The starting design is a 67-residue minibinder against a secreted protein from Bacteroidota, whose sequence here may be a single domain.

Target: MKTLLLLLALAASSATPLLAQTAPSAWTDPRRVLPDKLRQVPVGLTLWHTPNPNFPEPNPEQPGGYVWKHSTMLRSEVGKLTIVECGSFIWYDATGWKQNLTQTPAEFAELFQCPGGRLRPGRTYTFAKNYRFADNARQLYGGDALWYILARDQAGRLYKGLGLLETEATPR

Starting design: MRFSRTPDSNVLKLEIDEKDLAGAKRELRAMLDDGTLEGVRKVLVEFADDTIRISPIDEVRREIEAA

In silico complex, binder last:
Amino acid sequence: MKTLLLLLALAASSATPLLAQTAPSAWTDPRRVLPDKLRQVPVGLTLWHTPNPNFPEPNPEQPGGYVWKHSTMLRSEVGKLTIVECGSFIWYDATGWKQNLTQTPAEFAELFQCPGGRLRPGRTYTFAKNYRFADNARQLYGGDALWYILARDQAGRLYKGLGLLETEATPR
Amino acid sequence: MRFSRTPDSNVLKLEIDEKDLAGAKRELRAMLDDGTLEGVRKVLVEFADDTIRISPIDEVRREIEAA
Repeated sequence: MKTLLLLLALAASSATPLLAQTAPSAWTDPRRVLPDKLRQVPVGLTLWHTPNPNFPEPNPEQPGGYVWKHSTMLRSEVGKLTIVECGSFIWYDATGWKQNLTQTPAEFAELFQCPGGRLRPGRTYTFAKNYRFADNARQLYGGDALWYILARDQAGRLYKGLGLLETEATPR
Repeated sequence: MRFSRTPDSNVLKLEIDEKDLAGAKRELRAMLDDGTLEGVRKVLVEFADDTIRISPIDEVRREIEAA
């Protein structure tokens, strides 16, 4: 004889506690404060990536490893600029942005084929093999990578460009 | 407020002041209606207070259409 549970179910109105929240607008996701070096810097560059989203594929040079292959492009929108820094931050979790890499002007000049780090007005500069690697499948993390560039004009005014790269965890 | 997108990116970028949110919604609605947002996967919003928000396009679409 197996008799299981017949709960007396009271028809109960459960009171859900009202959490005090000033609901934000159409963009209800939590906002992320920019890293310090990007705050109060006007936008003056376009920075973008292709392919985006970016999916990992098996790395032929490392068995069991993966590579995310993409190119990163940028262009000045405000005339002639000289690079100060290029780099990226990654948002893995609620602890915030983690600086992923930083390029000096000399490194930028080599990678983007931009002699002297001097951006001509409206010219697109390309880092063709901007790759990310994983040693094995357990390192297949996805996340948003916020790429940035900081550059100055001849008057010393600082400008930024931001570019979001969507990094996926699932191989294609 | 400023909207931008490059042909090689599925990210729409938006620079706004917080007080511009209603206007941004109207403009996004117009862009949805005319197909300008075809292929967009995410919207990156930069606010004047040095915050950003990254929203999947499906969330943006639902919010705009629910208004």

The binder's fourth strand lies along a target loop, with binder Asp50 and Ile52 pairing backbone to backbone with target Leu34 and Arg32. Several binder side chains gather around target Trp27. Binder Glu18 and Asp49 form salt bridges with target Arg31, while binder Arg41 and Lys42 face the target's acidic Asp144, Glu166 and Glu168.

All structures and mutation effects here are inferred from computer predictions, and none is measured.

## Variant 1: positions 6 and 49

Mutating threonine 6 to phenylalanine and aspartate 49 to alanine is predicted to impair binding greatly. No reliable complex emerges, so only the old contacts offer clues. Alanine cannot keep the salt bridge to target Arg31, and phenylalanine may crowd target Trp48.

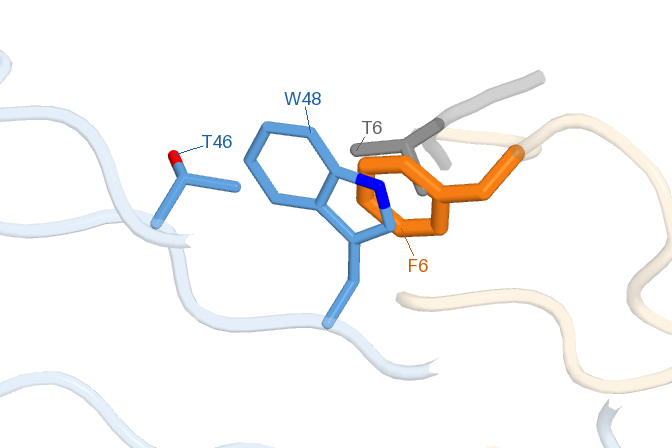
Threonine 6 (gray) to phenylalanine (orange), with target Thr46 and Trp48 in blue. In every panel, a dashed line is a polar contact in that particular model; only those that persist from model to model count as bonds in the text.

## Variant 2: positions 41, 48 and 51

Arginine 41 to tyrosine, alanine 48 to glutamine and threonine 51 to aspartate are together predicted to impair binding severely. The binder's placement becomes uncertain. Tyrosine lacks the charge that paired with target Glu166 and Glu168, and aspartate may suit target Val33 poorly.

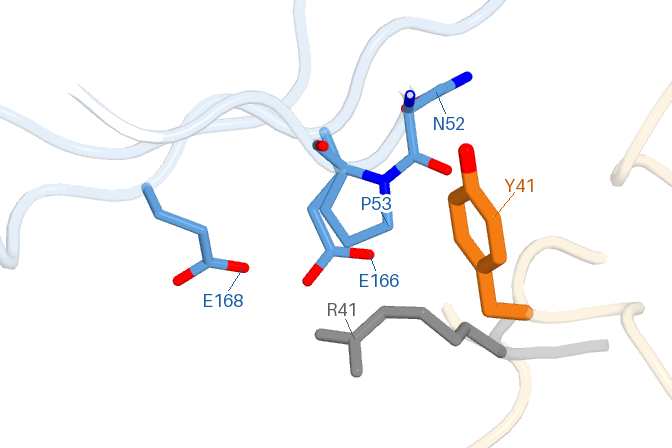
Arginine 41 to tyrosine, near target Pro53, Glu166 and Glu168.

## Variant 3: positions 21 and 48

Changing leucine 21 to isoleucine and alanine 48 to leucine is predicted to impair binding sharply, leaving no dependable pose. The old leucine rested on target Trp27 and the alanine only grazed target Gln40, which hardly explains so large an effect.

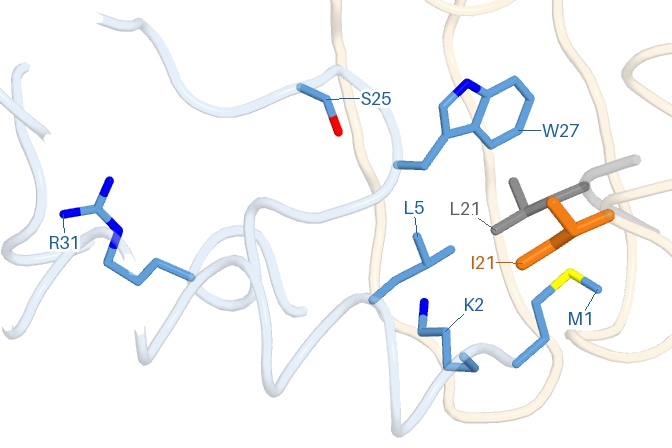
Leucine 21 to isoleucine, with target Leu5, Trp27 and Arg31.

## Variant 4: positions 8 and 11

Aspartate 8 to glutamate with valine 11 to isoleucine is predicted to improve binding, and this becomes the working design. The binder shifts, with the glutamate just reaching target Trp48 and the isoleucine touching target Leu164 more lightly than valine did. These contacts do not explain the gain.

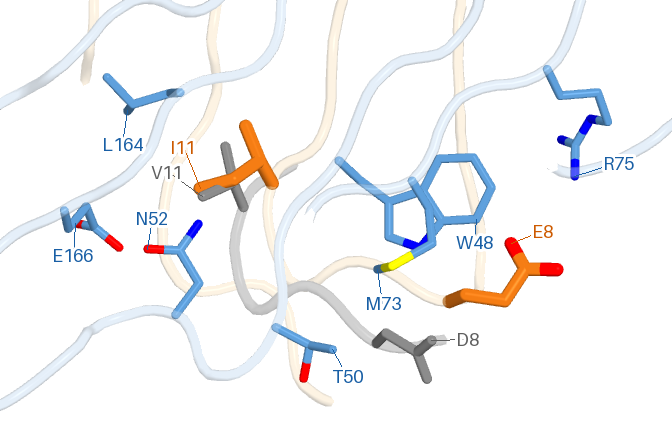
Aspartate 8 to glutamate and valine 11 to isoleucine, with target Trp48, Asn52 and Leu164.

## Variant 5: positions 41, 48, 53 and 62

This variant combines arginine 41 to lysine, alanine 48 to isoleucine, arginine 53 to lysine and arginine 62 to alanine. It is predicted to impair binding greatly and cannot be placed with confidence. Lysine keeps the charge but may not reproduce arginine's packing against target Pro53 or Trp27.

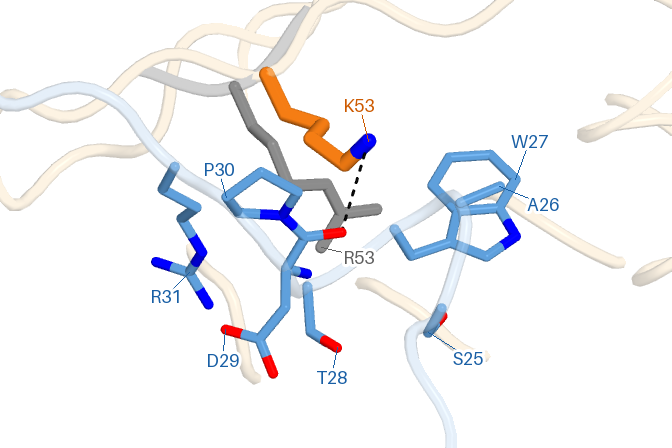
Arginine 53 to lysine, beside target Trp27, Asp29 and Arg31.

## Variant 6: positions 13, 15, 41 and 47

Lysine 13 to glutamate, glutamate 15 to methionine, arginine 41 to serine and phenylalanine 47 to tryptophan are predicted to impair binding severely. The pose is unresolved. Possible causes include losing the lysine's hydrogen bonds to the backbone of target Leu47 and Leu162, and the arginine's salt bridge to target Glu166.

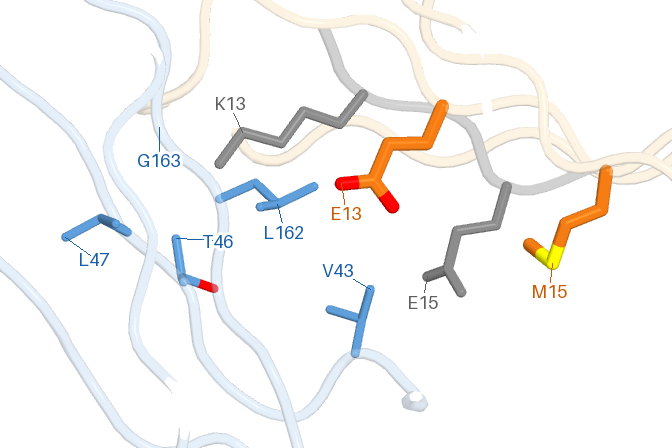
Lysine 13 to glutamate and glutamate 15 to methionine, with target Val43, Leu47 and Leu162.

## Variant 7: positions 18, 48 and 56

Together, glutamate 18 to isoleucine, alanine 48 to leucine and proline 56 to arginine are predicted to impair binding heavily, with no trustworthy complex. Isoleucine cannot form the salt bridge to target Arg31. The proline had no lasting target contact but may have shaped its own loop.

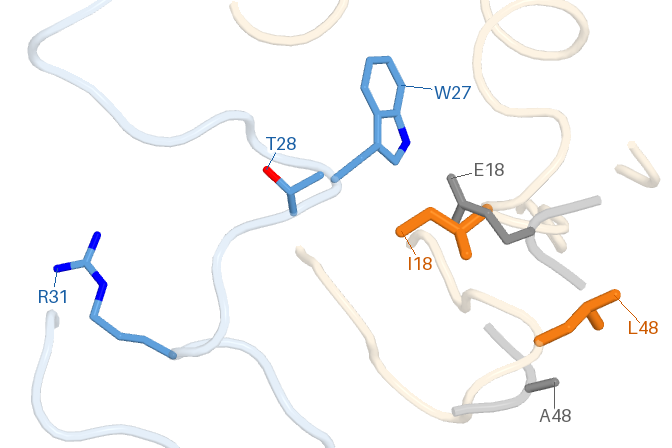
Glutamate 18 to isoleucine and alanine 48 to leucine, with target Trp27 and Arg31.

## Variant 8: positions 10, 21, 25 and 42

Asparagine 10 to lysine, leucine 21 to isoleucine, lysine 25 to isoleucine and lysine 42 to arginine are predicted to leave binding about unchanged, and are not kept. The arginine preserves the salt bridges to target Asp144 and Glu166. Binder Ile25 gains packing against target Trp27, perhaps offsetting a lighter touch from binder Ile21 and a lost hydrogen bond to target Asn52. That binder Ile21 is tolerated here casts suspicion on position 48 in variant 3.

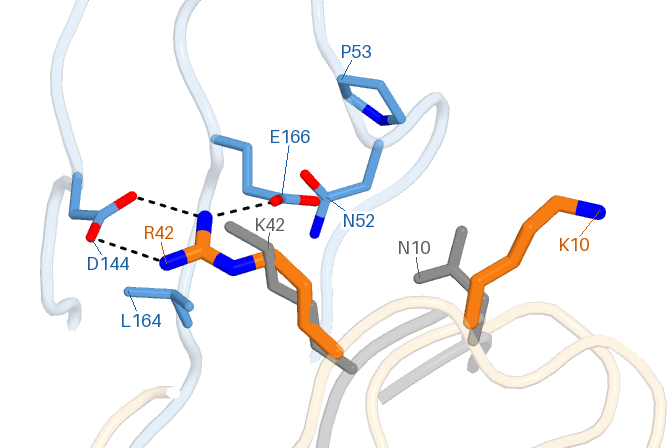
Lysine 42 to arginine and asparagine 10 to lysine, with target Asn52, Asp144 and Glu166.

## Variant 9: positions 52, 54, 60 and 63

The mutations are isoleucine 52 to aspartate, isoleucine 54 to glutamate, valine 60 to tyrosine and glutamate 63 to arginine. They are predicted to impair binding greatly, and no clear pose results. The isoleucines covered target Leu34, Trp97 and Leu164, nonpolar surfaces that probably cannot repay an acid for shedding its water.

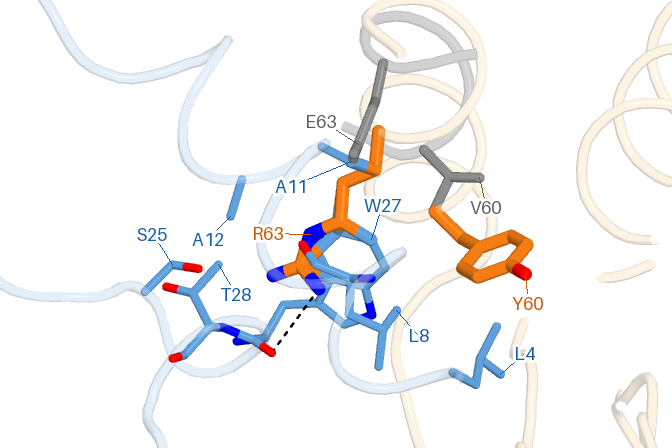
Glutamate 63 to arginine and valine 60 to tyrosine, near target Ser25, Trp27 and Thr28.

## Variant 10: positions 13 and 47

Pairing lysine 13 to arginine with phenylalanine 47 to lysine is predicted to impair binding drastically. Placement is unreliable, but arginine may fit poorly at the backbone of target Leu47 and Leu162, and the new lysine puts a like charge where a ring lay against target Arg31.

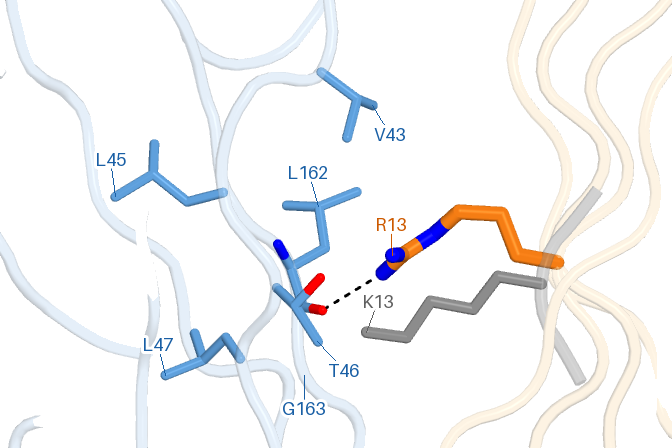
Lysine 13 to arginine, with target Val43, Leu47 and Leu162.

## Variant 11: positions 47, 54 and 63

Phenylalanine 47 to aspartate, isoleucine 54 to aspartate and glutamate 63 to leucine are predicted to impair binding severely. In a shifted pose, the acids find salt bridges to target Lys160 and Arg32, which apparently fail to compensate for lost packing on target Arg31 and Leu164. Binder Asp54 also approaches the like charges of target Asp144 and Glu166, and the leucine forfeits hydrogen bonds to target Ser25, Ala26 and Trp27.

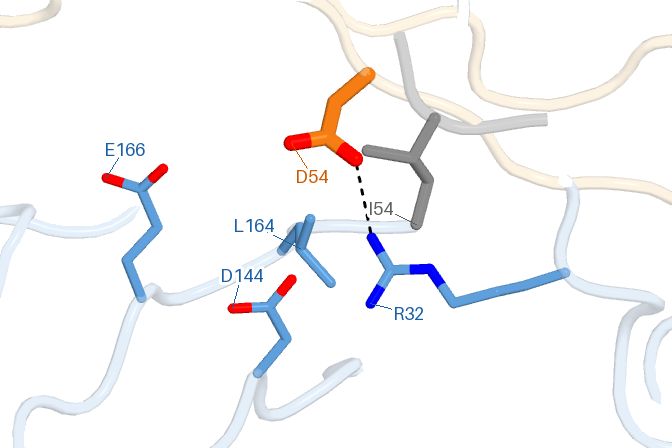
Isoleucine 54 to aspartate, among target Arg32, Asp144, Leu164 and Glu166.

## Variant 12: positions 42, 47 and 55

Lysine 42 to arginine, phenylalanine 47 to tyrosine and serine 55 to proline are predicted to improve binding, and all join the working design. As the binder shifts, its Arg42 adds a salt bridge to target Asp29 and packing on target Leu164, despite nearing target Arg32. The tyrosine stays against target Arg31, and the proline newly meets target Trp27. This broader contact may explain the gain, though no mutation is isolated.

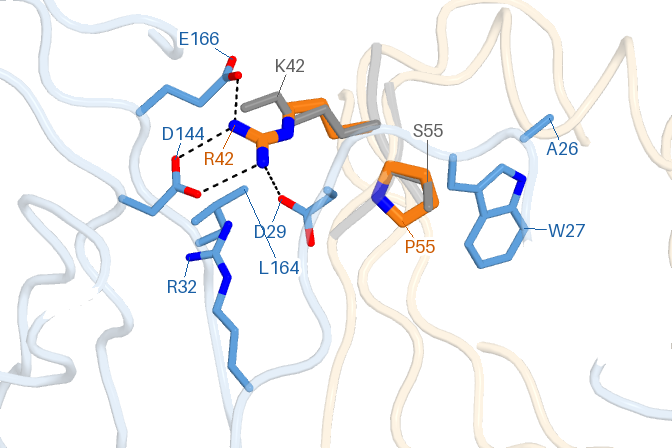
Lysine 42 to arginine and serine 55 to proline, with target Trp27, Asp29, Asp144 and Glu166.

## Variant 13: positions 13 and 47

Changing lysine 13 to serine and returning tyrosine 47 to phenylalanine is predicted to impair binding. Serine seems too short to hydrogen-bond with the backbone of target Leu47. The binder moves, the ring leaves target Arg31, and salt bridges to target Arg31 and Glu166 disappear.

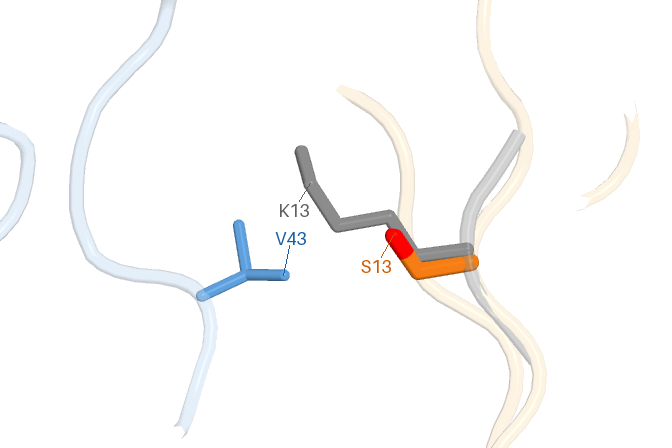
Lysine 13 to serine near target Val43, with the old binder laid onto the new pose.

## Variant 14: positions 13, 44 and 52

Lysine 13 to leucine, leucine 44 to histidine and isoleucine 52 to threonine are predicted to impair binding greatly. The histidine gains a hydrogen bond to target Glu166, but the bond to target Leu47 is gone. Threonine keeps the backbone pairing with target Arg32 yet loses target Trp97, suggesting that side-chain reach matters too.

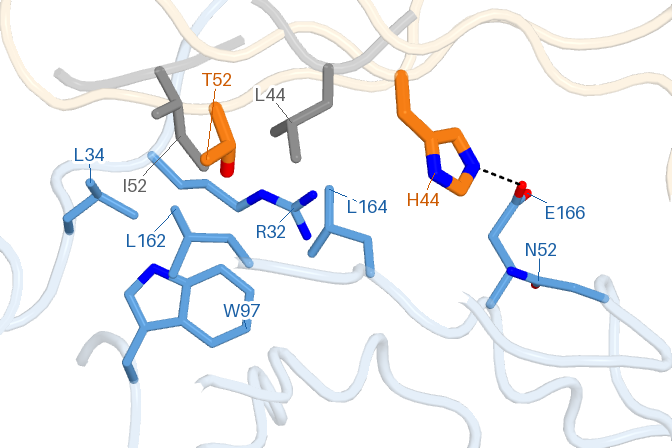
Isoleucine 52 to threonine and leucine 44 to histidine, with target Leu34, Trp97 and Glu166.

## Variant 15: positions 50, 51 and 60

Combining aspartate 50 to glutamate, threonine 51 to glutamate and valine 60 to tyrosine is predicted to impair binding sharply. Binder Glu50 loses the backbone pairing with target Leu34, and binder Glu51 gives up threonine's hold on target Arg31 through Val33. The strand appears to loosen, although the tyrosine still lies against target Trp27.

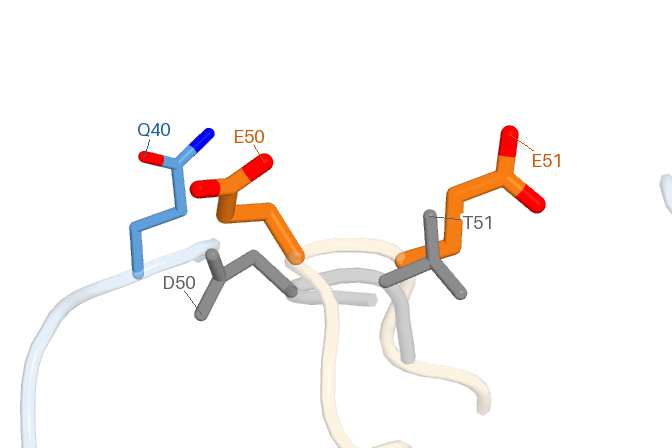
Aspartate 50 and threonine 51 to glutamate, with target Gln40 and the old binder laid onto the new pose.

## Variant 16: positions 52, 54 and 63

Isoleucine 52 to lysine, isoleucine 54 to glutamate and glutamate 63 to aspartate are predicted to impair binding severely, leaving the pose in doubt. Alongside variant 9, this suggests that the surface formed by target Leu34 and Trp97 welcomes neither charge.

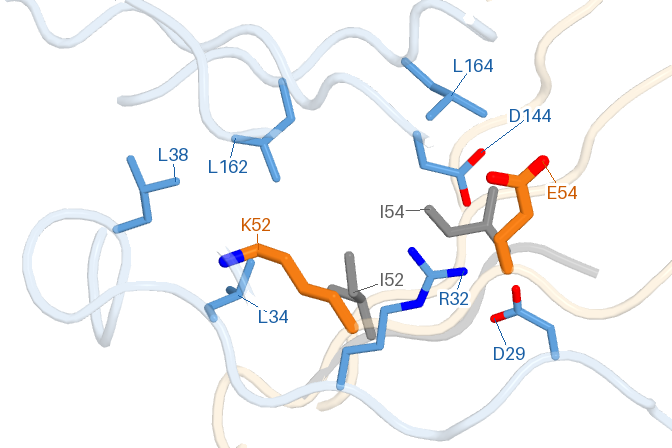
Isoleucine 52 to lysine and isoleucine 54 to glutamate, laid onto the earlier pose beside target Arg32, Leu34 and Leu164.

## Variant 17: positions 6, 8, 13 and 59

This variant carries threonine 6 to isoleucine, glutamate 8 to tyrosine, lysine 13 to arginine and glutamate 59 to glutamine. It is predicted to impair binding heavily. The isoleucine adds contact with target Thr46, but the glutamine leaves target Trp27. The arginine rests on target Val43 without bonding to target Leu47, so charge alone probably cannot replace this lysine.

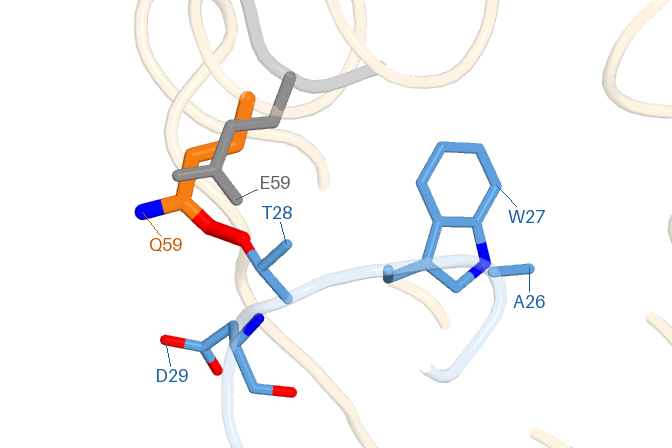
Glutamate 59 to glutamine, beside target Trp27, Thr28 and Asp29.

## Variant 18: positions 6, 11, 25 and 46

Threonine 6 to isoleucine, isoleucine 11 to valine, lysine 25 to isoleucine and glutamate 46 to leucine are predicted to improve binding, and enter the working design. Binder Ile6 spans target Thr46 and Trp48, while the restored valine stays on target Leu164. Binder Ile25 makes no persistent contact, and binder Leu46 gives up a salt bridge to target Lys160. The wider packing may help, as may new hydrogen bonds elsewhere to target Val43 and Asn52.

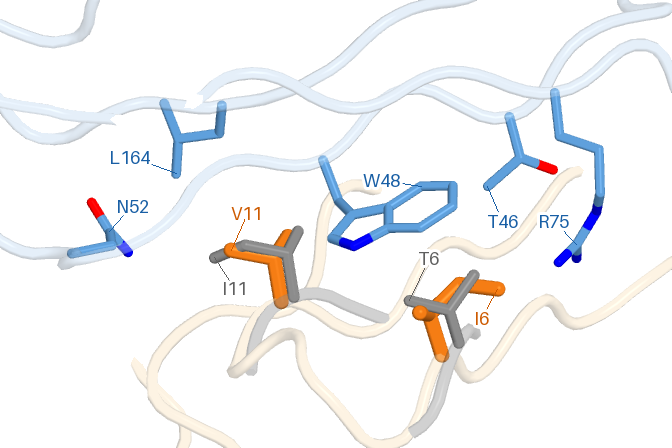
Threonine 6 to isoleucine and isoleucine 11 to valine, with target Thr46, Trp48 and Leu164.

## Variant 19: positions 10, 59 and 63

Asparagine 10 to aspartate, glutamate 59 to methionine and glutamate 63 to tryptophan are predicted to impair binding. The tryptophan settles against target Ala23, Pro24 and Trp27. That seems outweighed by lost hydrogen bonds to target Asn52 and Thr28, and by the aspartate's closeness to target Glu166.

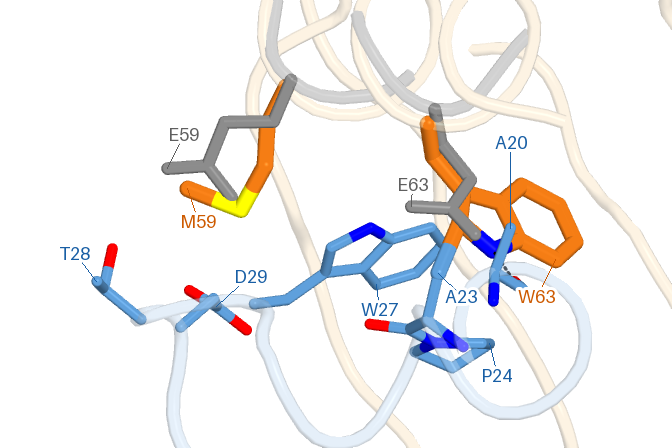
Glutamate 63 to tryptophan and glutamate 59 to methionine near target Pro24, Trp27 and Thr28, with the old binder laid onto the new pose.

## The best design and what the target favors

Variant 18 is the best overall, and is predicted to improve binding greatly over the start.

Final design: MRFSRIPESNVLKLEIDEKDLAGAIRELRAMLDDGTLEGVRRVLVLYADDTIRIPPIDEVRREIEAA

It differs from the starting binder by Ile6, Glu8, Ile25, Arg42, Leu46, Tyr47 and Pro55.

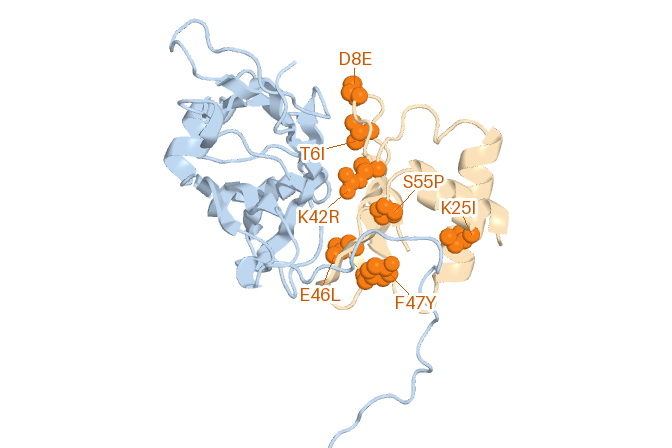
The final complex, with the target pale blue, the binder pale orange and side chains that differ from the start as orange spheres.

The predictions favor a binder strand paired with the target's Arg32 to Leu34 stretch, with short polar side chains at binder positions 50 and 51 and branched nonpolar ones at 52 and 54 covering target Leu34, Trp97 and Leu164. They also favor lysine at binder position 13 for reaching the target backbone, and arginines at 41 and 42 facing the acidic patch around target Glu166. Target Arg31 is best met by an aromatic ring at binder position 47 and acids at 18 and 49. Around these, binder Ile6 covers target Trp48, binder Val45, Pro55 and Val60 meet target Trp27, and binder Asn10 and Glu59 supply hydrogen bonds.

In the binder, the predictions argue against replacing Lys13 or Arg41, enlarging Ala48, or placing charges at 47, 51, 52 or 54, even when a new salt bridge results. Because every variant changes several residues, these preferences are inferences from recurring patterns.